# Fitting an antibody Fv to a HicB-like antitoxin domain

An arginine on a strand of the target, a bacterial HicB-like antitoxin domain-containing protein, met a glutamate from each chain of the starting antibody Fv. All structures here were modelled, and every effect on binding was predicted from them rather than measured.

Target sequence: MLKNLDRVKVVLKNGEDGYILAECPSIPGCRSQGKTRAEAITNIREAAELCLDVRRGEGWPLFEEPHTPIDPRADVIELEL

Starting Fv: VH: QVQLQESGPGLVKPSETLSLTCTVSGFSLRSFEVHWVRQAPGKGLEWLGVIYGGKYTTYNTPFTSRLTISVDTSKNQFSLKLSSVTAADTAVYYCARDEPPSIAHWGQGTLVTVSS VL: EIVLTQSPDFQSVTPKEKVTITCRASQSISSLLHWYQQKPDQSPKLLIKHTKYLNSGIPSRFSGSGSGTDFTLTINSLEAEDAATYYCQQSEWFTETFGQGTKLEIK

Predicted structure:
């Protein structure tokens, strides 16, 4: 059983088509969406697990510093992975 | 082993709907973004759109009124329908899968010619 | 609606020389810029992912660099087999774009 100590921030945004967009700033390219906030959160967890599996297989750093600071007004949650 | 294979008619008449299918193996369409990309003869690559989770689509802006991407997970297939085609839609059409953050797996492509 | 502009459109090059291709984005794409090689009648082949990481099986003479809006693909000591068209591609959000391509020919 892997140790579950990783926490990541997820930024949620309204998309153009009424979907909720989600991304993990510390995992570049980790993105997802959902019709509701709860669905987007479920989907971004799955996306993060996929992105981390790819990074492990490539030998890349699992996490990187975000290129842009998170807007303090943004809709942000933390996920435990 | 990840594989993608395009299929469909190679000739379509103007004003009709271009319809292509991509059959996939080695991964679940529920878990990955899959894309359609095309290339007109002698021209560059043009991204058409993506579907994720079998239901969430984003289309390149010029195509939003004509393009539909859909998935049949029971058949391991996703499809492209492009309505009201003209000669400008003549191209090789590729289906592809990402390996976040990049498009890493490509089909062989299928030429579709729009001609009377 | 991010436009990627490559330079040059064409380049005729001598084997063993260093080749540099640039890709400029109309707005910041962080480091979510990828490079593809395409030979005639073939599918695109992923070369460089995430600005600088070589895809599996790609020779080390290929390298990538850049951030924000300005990115570079470098071929150090060009080989004859590197004659192809090269594309940059961005994936910052769900709407993705390709550059117009750079064709390399051997002198």
């Amino acid at each position: 059983m892997l140790k579950n100590l990783d926490r990541v921030k997820v930024v949620l945004k309204n998309g153009e088509d009424g979907y909720i967009l989600a991304e993990c700033p510390s995992i570049p390219g980790c993105r997802s969406q959902g019709k509701t906030r709860a669905e987007a959160i479920t989907n971004i967890r799955e996306a993060a697990e996929l992105c981390l599996d790819v990074r492990r297989g490539e030998g890349w750093p699992l996490f990187e510093e975000p290129h842009t600071p998170i807007d303090p007004r943004a809709d942000v949650i933390e996920l435990e992975l | 082993q990840v594989q993608l294979q395009e299929s469909g008619p190679g000739l379509v008449k103007p004003s009709e709907t271009l319809s292509l299918t991509c059959t996939v193996s080695g991964f679940s369409l529920r878990s990955f973004e899959v894309h359609w990309v095309r290339q007109a003869p002698g021209k560059g690559l043009e991204w058409l759109g993506v579907i994720y989770g079998g239901k969430y689509t984003t289309y390149n802006t010029p195509f939003t009124s004509r393009l539909t991407i859909s998935v049949d997970t029971s058949k391991n297939q996703f499809s492209l329908k492009l309505s009201s085609v003209t000669a400008a839609d003549t191209a090789v059409y590729y289906c592809a899968r990402d390996e976040p953050p990049s498009i890493a797996h490509w089909g062989q492509g299928t030429l579709v010619t729009v001609s009377s | 609606e991010i436009v990627l502009t490559q330079s040059p459109d064409f380049q005729s090059v001598t084997p063993k020389e260093k080749v540099t291709i640039t890709c400029r984005a109309s707005q910041s794409i962080s480091s979510l810029l990828h490079w593809y090689q395409q030979k005639p009648d073939q599918s695109p082949k992923l070369l460089i992912k995430h600005t600088k990481y070589l895809n599996s099986g790609i020779p080390s003479r290929f390298s990538g660099s850049g951030s924000g809006t300005d990115f570079t693909l470098t071929i150090n000591s060009l080989e004859a087999e590197d004659a192809a068209t090269y594309y940059c591609q961005q994936s910052e959000w769900f709407t993705e774009t390709f550059g117009q391509g750079t064709k390399l020919e051997i002198k």

Binder residues carry the prefix HC (heavy chain) or LC (light chain), and unprefixed residues belong to the target. Numbering runs sequentially along each chain, without an antibody scheme.

The arginine, R31, formed salt bridges with HC E33 and LC E96. Elsewhere, the binder's CDR-H3 loop lay against helical L50, C51 and V54, while HC P101 and LC K49, LC H50 and LC Y53 gathered around loop residue W60. Each step applied swaps to the incumbent, the best design so far, and was judged against it.

## Step 1: HC S31D and LC S30F

Predicted affinity was lower with HC S31D and LC S30F. The HC serine had grazed L50, and the LC serine had rested against H67. Charge or bulk may have suited these spots poorly, but the variant could not be placed reliably on the target.

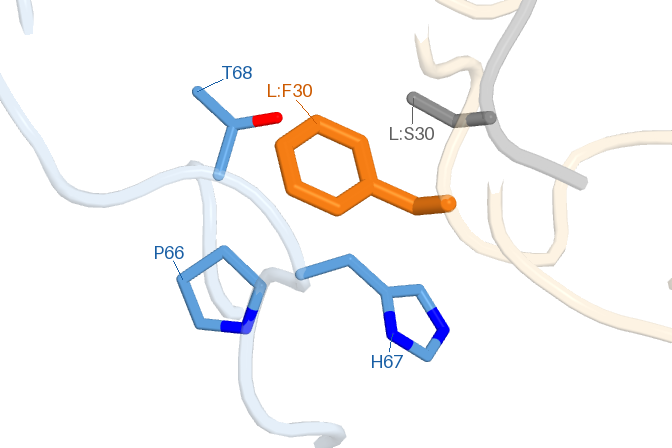
LC S30F near target P66, H67 and T68, with the old side chain gray, the new one orange and target residues blue. Each close-up shows one of several predicted models, with close polar atoms joined by dashes; only those that persist from model to model count as bonds in the text.

## Step 2: HC Y56N/E99Y/P101W

HC Y56N/E99Y/P101W was predicted to be damaging. HC Y56 had covered Y19, Q33 and G34 and hydrogen-bonded to E39, while HC E99 and HC P101 had touched V54 and W60, respectively. Two new aromatics may have crowded CDR-H3, though no dependable structure emerged to show it.

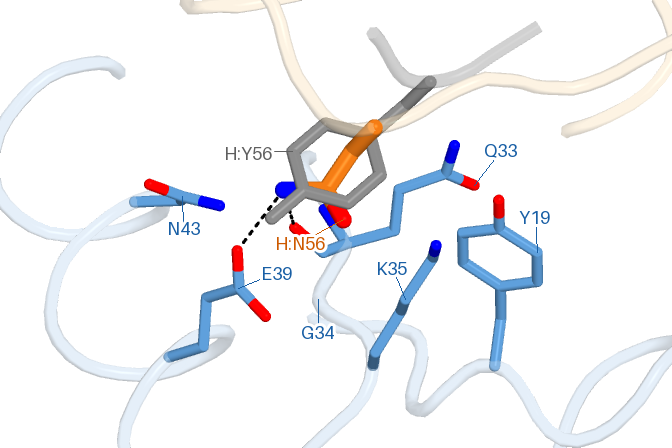
HC Y56N near target Y19, Q33, G34 and E39.

## Step 3: HC P100A and LC F94N/E96M

HC P100A with LC F94N/E96M was expected to give a weaker binder. The swaps removed a proline lying on L50 and C51, a ring against L21, R31 and S32, and a charge partner of R31. Any of these losses could have mattered, and the new geometry was uncertain.

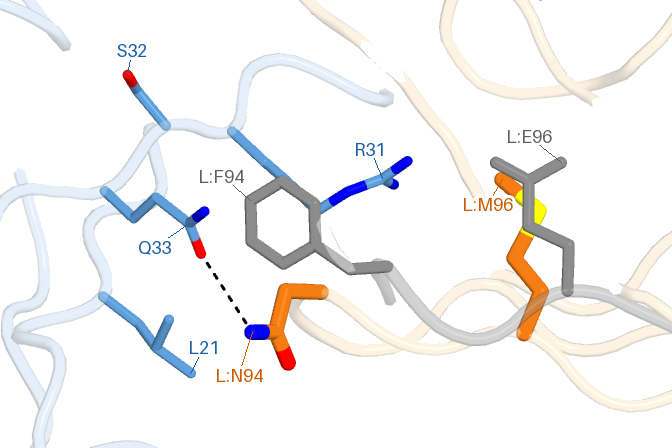
LC F94N/E96M near target L21, R31 and S32.

## Step 4: LC S31D/L32F

LC S31D/L32F lowered predicted affinity. In CDR-L1, LC S31 had only skimmed H67, whereas LC L32 had fitted against P28 and G29. A rigid ring may have been too large for that loop surface, but the variant's contacts remained unresolved.

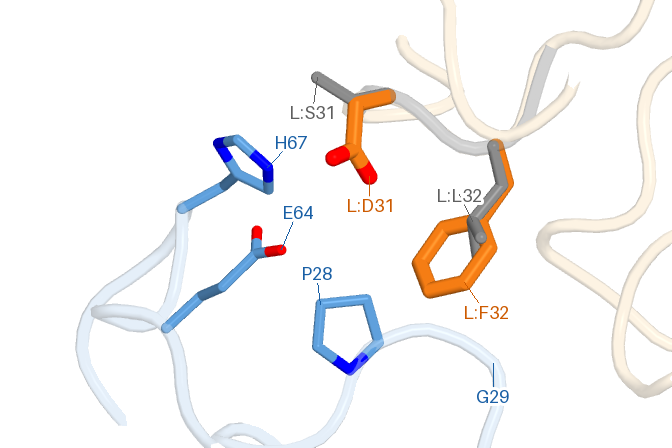
LC S31D/L32F laid onto the earlier design's pose, near target P28, G29 and H67.

## Step 5: HC F32Y/Y56G

HC F32Y/Y56G was predicted to be advantageous, and the variant became the incumbent. HC Y32 preserved the aromatic contact with L50. HC G56 gave up the tyrosine's packing and hydrogen bond, scarcely reaching Y19 and Q33, and HC K55 lost its salt bridge to E39. These contacts did not explain the gain, although glycine may have let CDR-H2 settle differently.

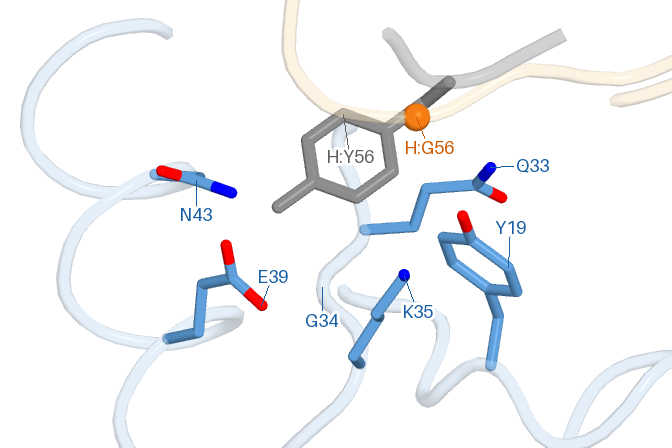
HC Y56G near target Y19, Q33, G34 and E39.

## Step 6: HC E33R/G56L and LC Y53D

HC E33R/G56L with LC Y53D had lower predicted affinity. No trustworthy complex was obtained, but the old contacts suggested two liabilities: a positive charge replaced a partner of the positive R31, and a carboxylate replaced a ring lying on W60.

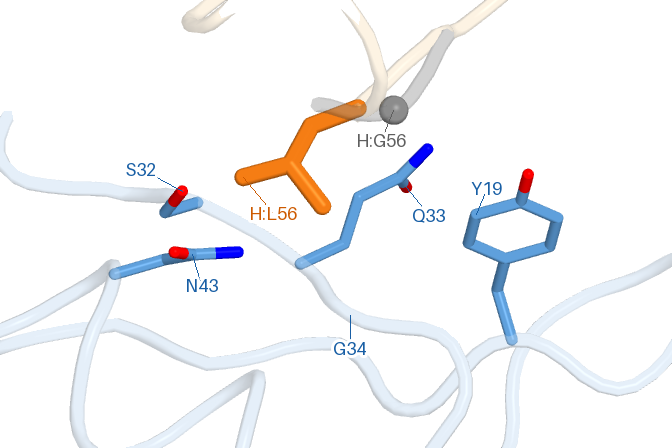
HC G56L laid onto the earlier design's pose, near target Y19, Q33 and G34.

## Step 7: HC T58N and LC S31Y

A much weaker binder was expected from HC T58N and LC S31Y. The original residues had merely brushed Q33 and H67, respectively, and the variant's placement was uncertain, so the size of the loss went unexplained.

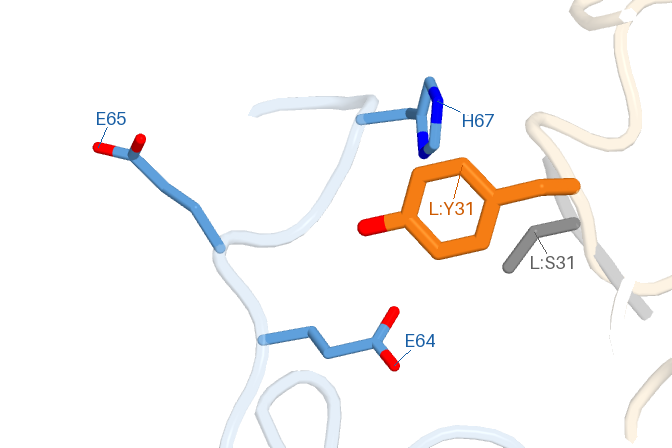
LC S31Y laid onto the earlier design's pose, near target E64, E65 and H67.

## Step 8: LC L32F/Y53N/S91W

LC L32F/Y53N/S91W was predicted to be severely damaging. It enlarged the residue facing P28 and G29, took a ring away from W60, and put tryptophan where serine had made a backbone hydrogen bond with R31. Crowding and lost packing were plausible causes, with no reliable model to confirm either.

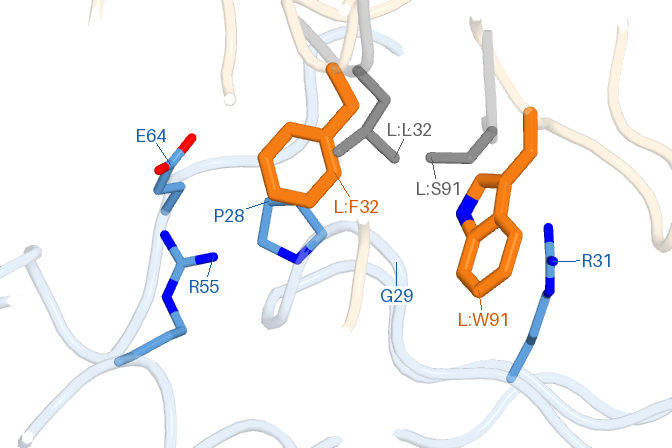
LC L32F/S91W laid onto the earlier design's pose, near target P28, G29 and R31.

## Step 9: LC H50R/W93G

Predicted affinity was much higher with LC H50R/W93G, and both swaps were carried forward. In CDR-L2, histidine had touched P28 and W60 and hydrogen-bonded to E64. Arginine kept the W60 contact and formed a salt bridge with E64, perhaps outweighing its closeness to the positive R55.

In CDR-L3, the tryptophan's only steady contact by then had been a backbone hydrogen bond with R31, which glycine preserved. LC S28 gained a hydrogen bond to H67, while CDR-H3 lost packing against C51 and V54. Neither swap could be credited alone.

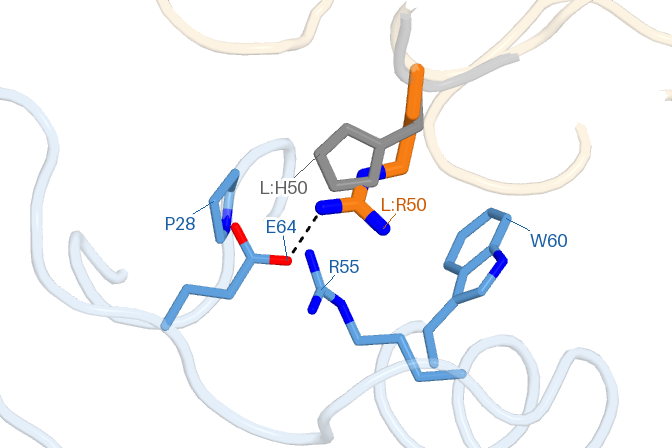
LC H50R near target P28, R55, W60 and E64.

## Step 10: HC E33Q/K55N and LC G93I

HC E33Q/K55N with LC G93I sharply lowered predicted affinity. R31 lost both its salt bridge with HC E33 and its backbone hydrogen bond with LC G93. HC K55 had come to lie against N43 and pair with E46, contacts that the shorter, neutral asparagine largely surrendered. Packing at W60 and G29 also thinned, but the loosened hold on R31 seemed the likeliest cause.

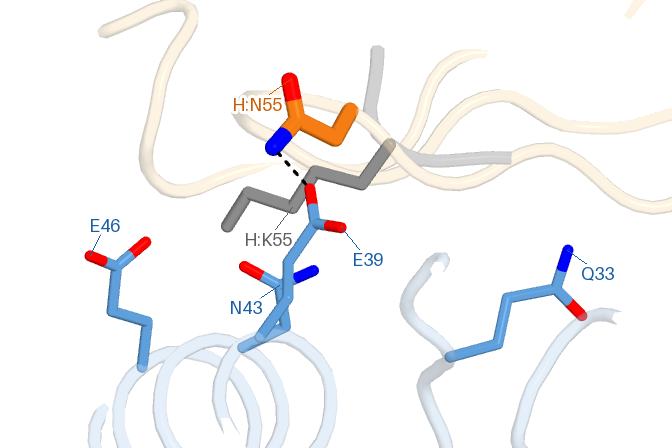
HC K55N near target E39, N43 and E46.

## Step 11: HC G54S and LC R50H

HC G54S and LC R50H together were expected to weaken the binder. HC position 54 made no lasting target contact either way. The restored histidine touched P28 and W60 and hydrogen-bonded to R55 and E64, but the salt bridge was gone, suggesting that charge pairing with E64 was worth more.

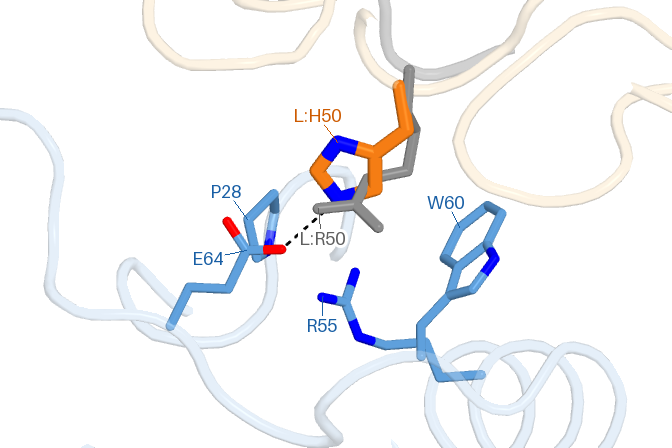
LC R50H near target P28, R55, W60 and E64.

## Step 12: HC K55G/P100I

HC K55G/P100I was predicted to be damaging. Glycine abandoned N43 and E46, while isoleucine kept L50 and added C51. The lost salt bridge, or the loss of proline's restraint on CDR-H3, may have outweighed the extra packing.

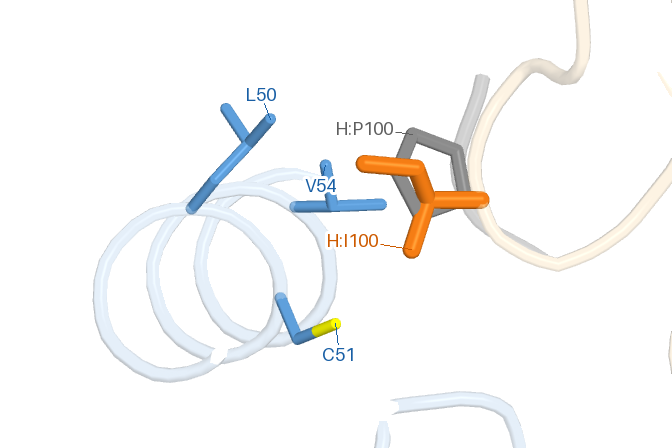
HC P100I near target L50, C51 and V54.

## Step 13: LC L32I/R50Y

With LC L32I/R50Y, predicted affinity was far lower. Isoleucine held P28 but lost G29. Tyrosine lay against P28 and W60 and hydrogen-bonded to the P28 backbone, yet offered E64 no charge partner, and HC P101 shifted from W60 to G29. New contacts elsewhere, with K13 and D17, apparently did not compensate.

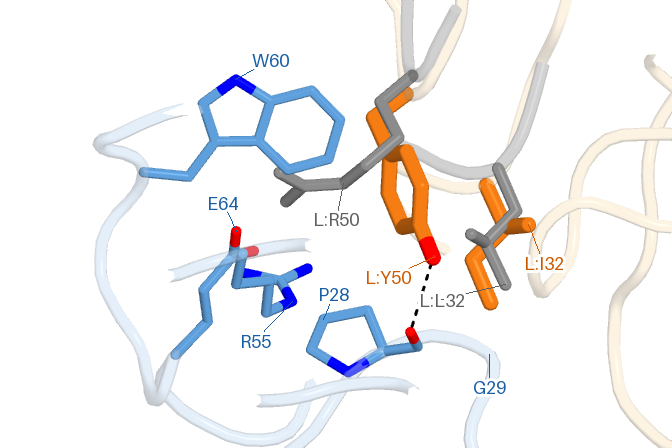
LC L32I/R50Y near target P28, G29, W60 and E64.

## Step 14: HC K55T and LC L32F

HC K55T with LC L32F was expected to make a far weaker binder. The swaps removed the lysine paired with E46 and the leucine against P28 and G29, and no convincing arrangement emerged. Every variant carrying LC F32 had fared poorly, casting suspicion on the ring without isolating it.

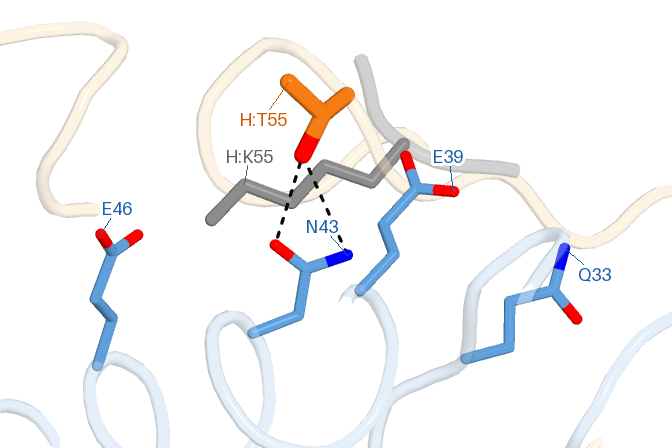
HC K55T near target E39, N43 and E46.

## Step 15: HC K55G and LC I29V

HC K55G with LC I29V was predicted to be tolerated, with no clear gain, so the incumbent stayed. Glycine again gave up N43 and E46, valine lost a faint touch on H67, and HC P100 regained C51. The lysine's salt bridge therefore looked dispensable, pointing to HC P100I as the likelier liability in step 12.

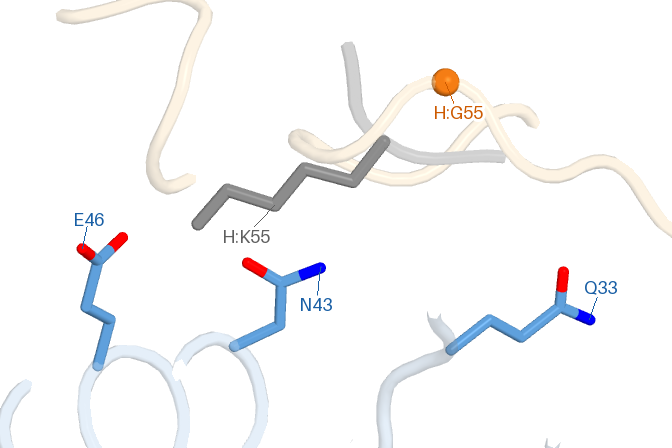
HC K55G near target Q33, N43 and E46.

## Step 16: LC S30F/G93L/F94N

LC S30F/G93L/F94N was predicted to be highly damaging. LC F30 maintained contact with H67, although LC S28 lost its hydrogen bond there. LC N94 traded aromatic packing against L21 and R31 for a hydrogen bond to R31. LC L93 lost the backbone bond to R31, as isoleucine had. Since tryptophan had supported that bond, size alone seemed an insufficient explanation.

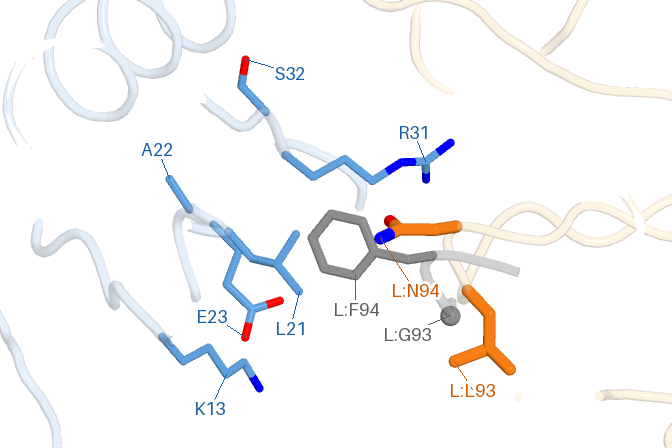
LC G93L/F94N near target L21, E23 and R31.

## Step 17: HC Y52F/G54S/E99F

HC Y52F/G54S/E99F raised predicted affinity and gave a new incumbent. HC F52 spread across R31, S32 and Q33, where tyrosine had engaged only Q33. HC F99 lay against V54 and E58, replacing a glutamate that had hardly reached V54, and HC S54 made no steady contact. Broader packing and one less negative charge near E58 plausibly helped, though the contributions were not separated.

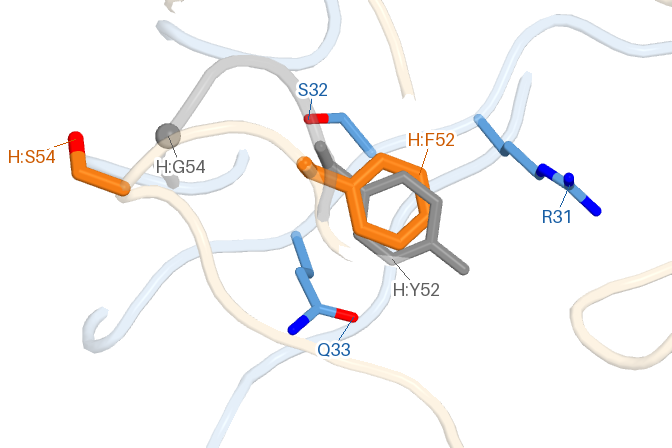
HC Y52F/G54S near target R31, S32 and Q33.

## The resulting design

The best design combined HC F32Y/Y52F/G54S/Y56G/E99F with LC H50R/W93G. It was expected to be a much stronger binder than the starting Fv, and its interface was modelled with confidence.

Final Fv: VH: QVQLQESGPGLVKPSETLSLTCTVSGFSLRSYEVHWVRQAPGKGLEWLGVIFGSKGTTYNTPFTSRLTISVDTSKNQFSLKLSSVTAADTAVYYCARDFPPSIAHWGQGTLVTVSS VL: EIVLTQSPDFQSVTPKEKVTITCRASQSISSLLHWYQQKPDQSPKLLIKRTKYLNSGIPSRFSGSGSGTDFTLTINSLEAEDAATYYCQQSEGFTETFGQGTKLEIK

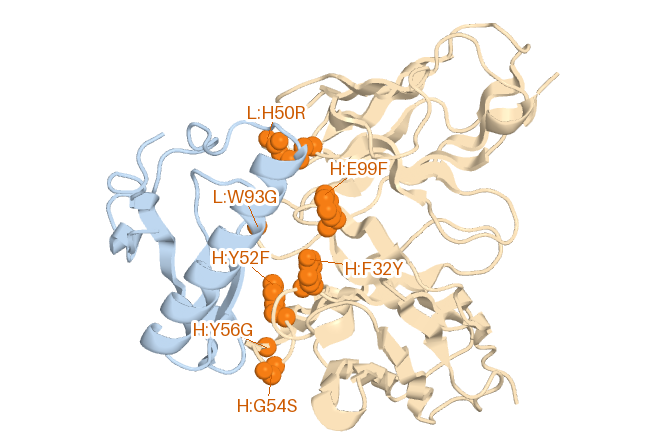
The whole final complex, with the target pale blue, the binder pale orange and side chains that differ from the start as orange spheres.

## What the target wanted from a binder

The predictions favored surrounding R31 with several kinds of partner: carboxylates at HC 33 and LC 96, aromatic rings at HC 52 and LC 94, and a backbone hydrogen bond at LC 93, where glycine sufficed. Around W60 they favored packing from HC P101 and LC Y53, together with long positive side chains, LC K49 and LC R50, that also paired with E58 and E64, respectively.

Along the helix bearing L50 and V54, the preferred design placed aromatics at HC 32 and HC 99 and kept proline at HC 100. Leucine at LC 32 suited P28 and G29, while serines at LC 28 and LC 30 met H67. The contacts of HC K55 and the original HC Y56 appeared expendable.

The predictions disfavored variants that removed a charge partner of R31 or E64, replaced the CDR-H3 prolines, put aromatic rings at LC 30 to 32, or placed leucine or isoleucine at LC 93. Because every swap came with others, these preferences remained inferences from combinations.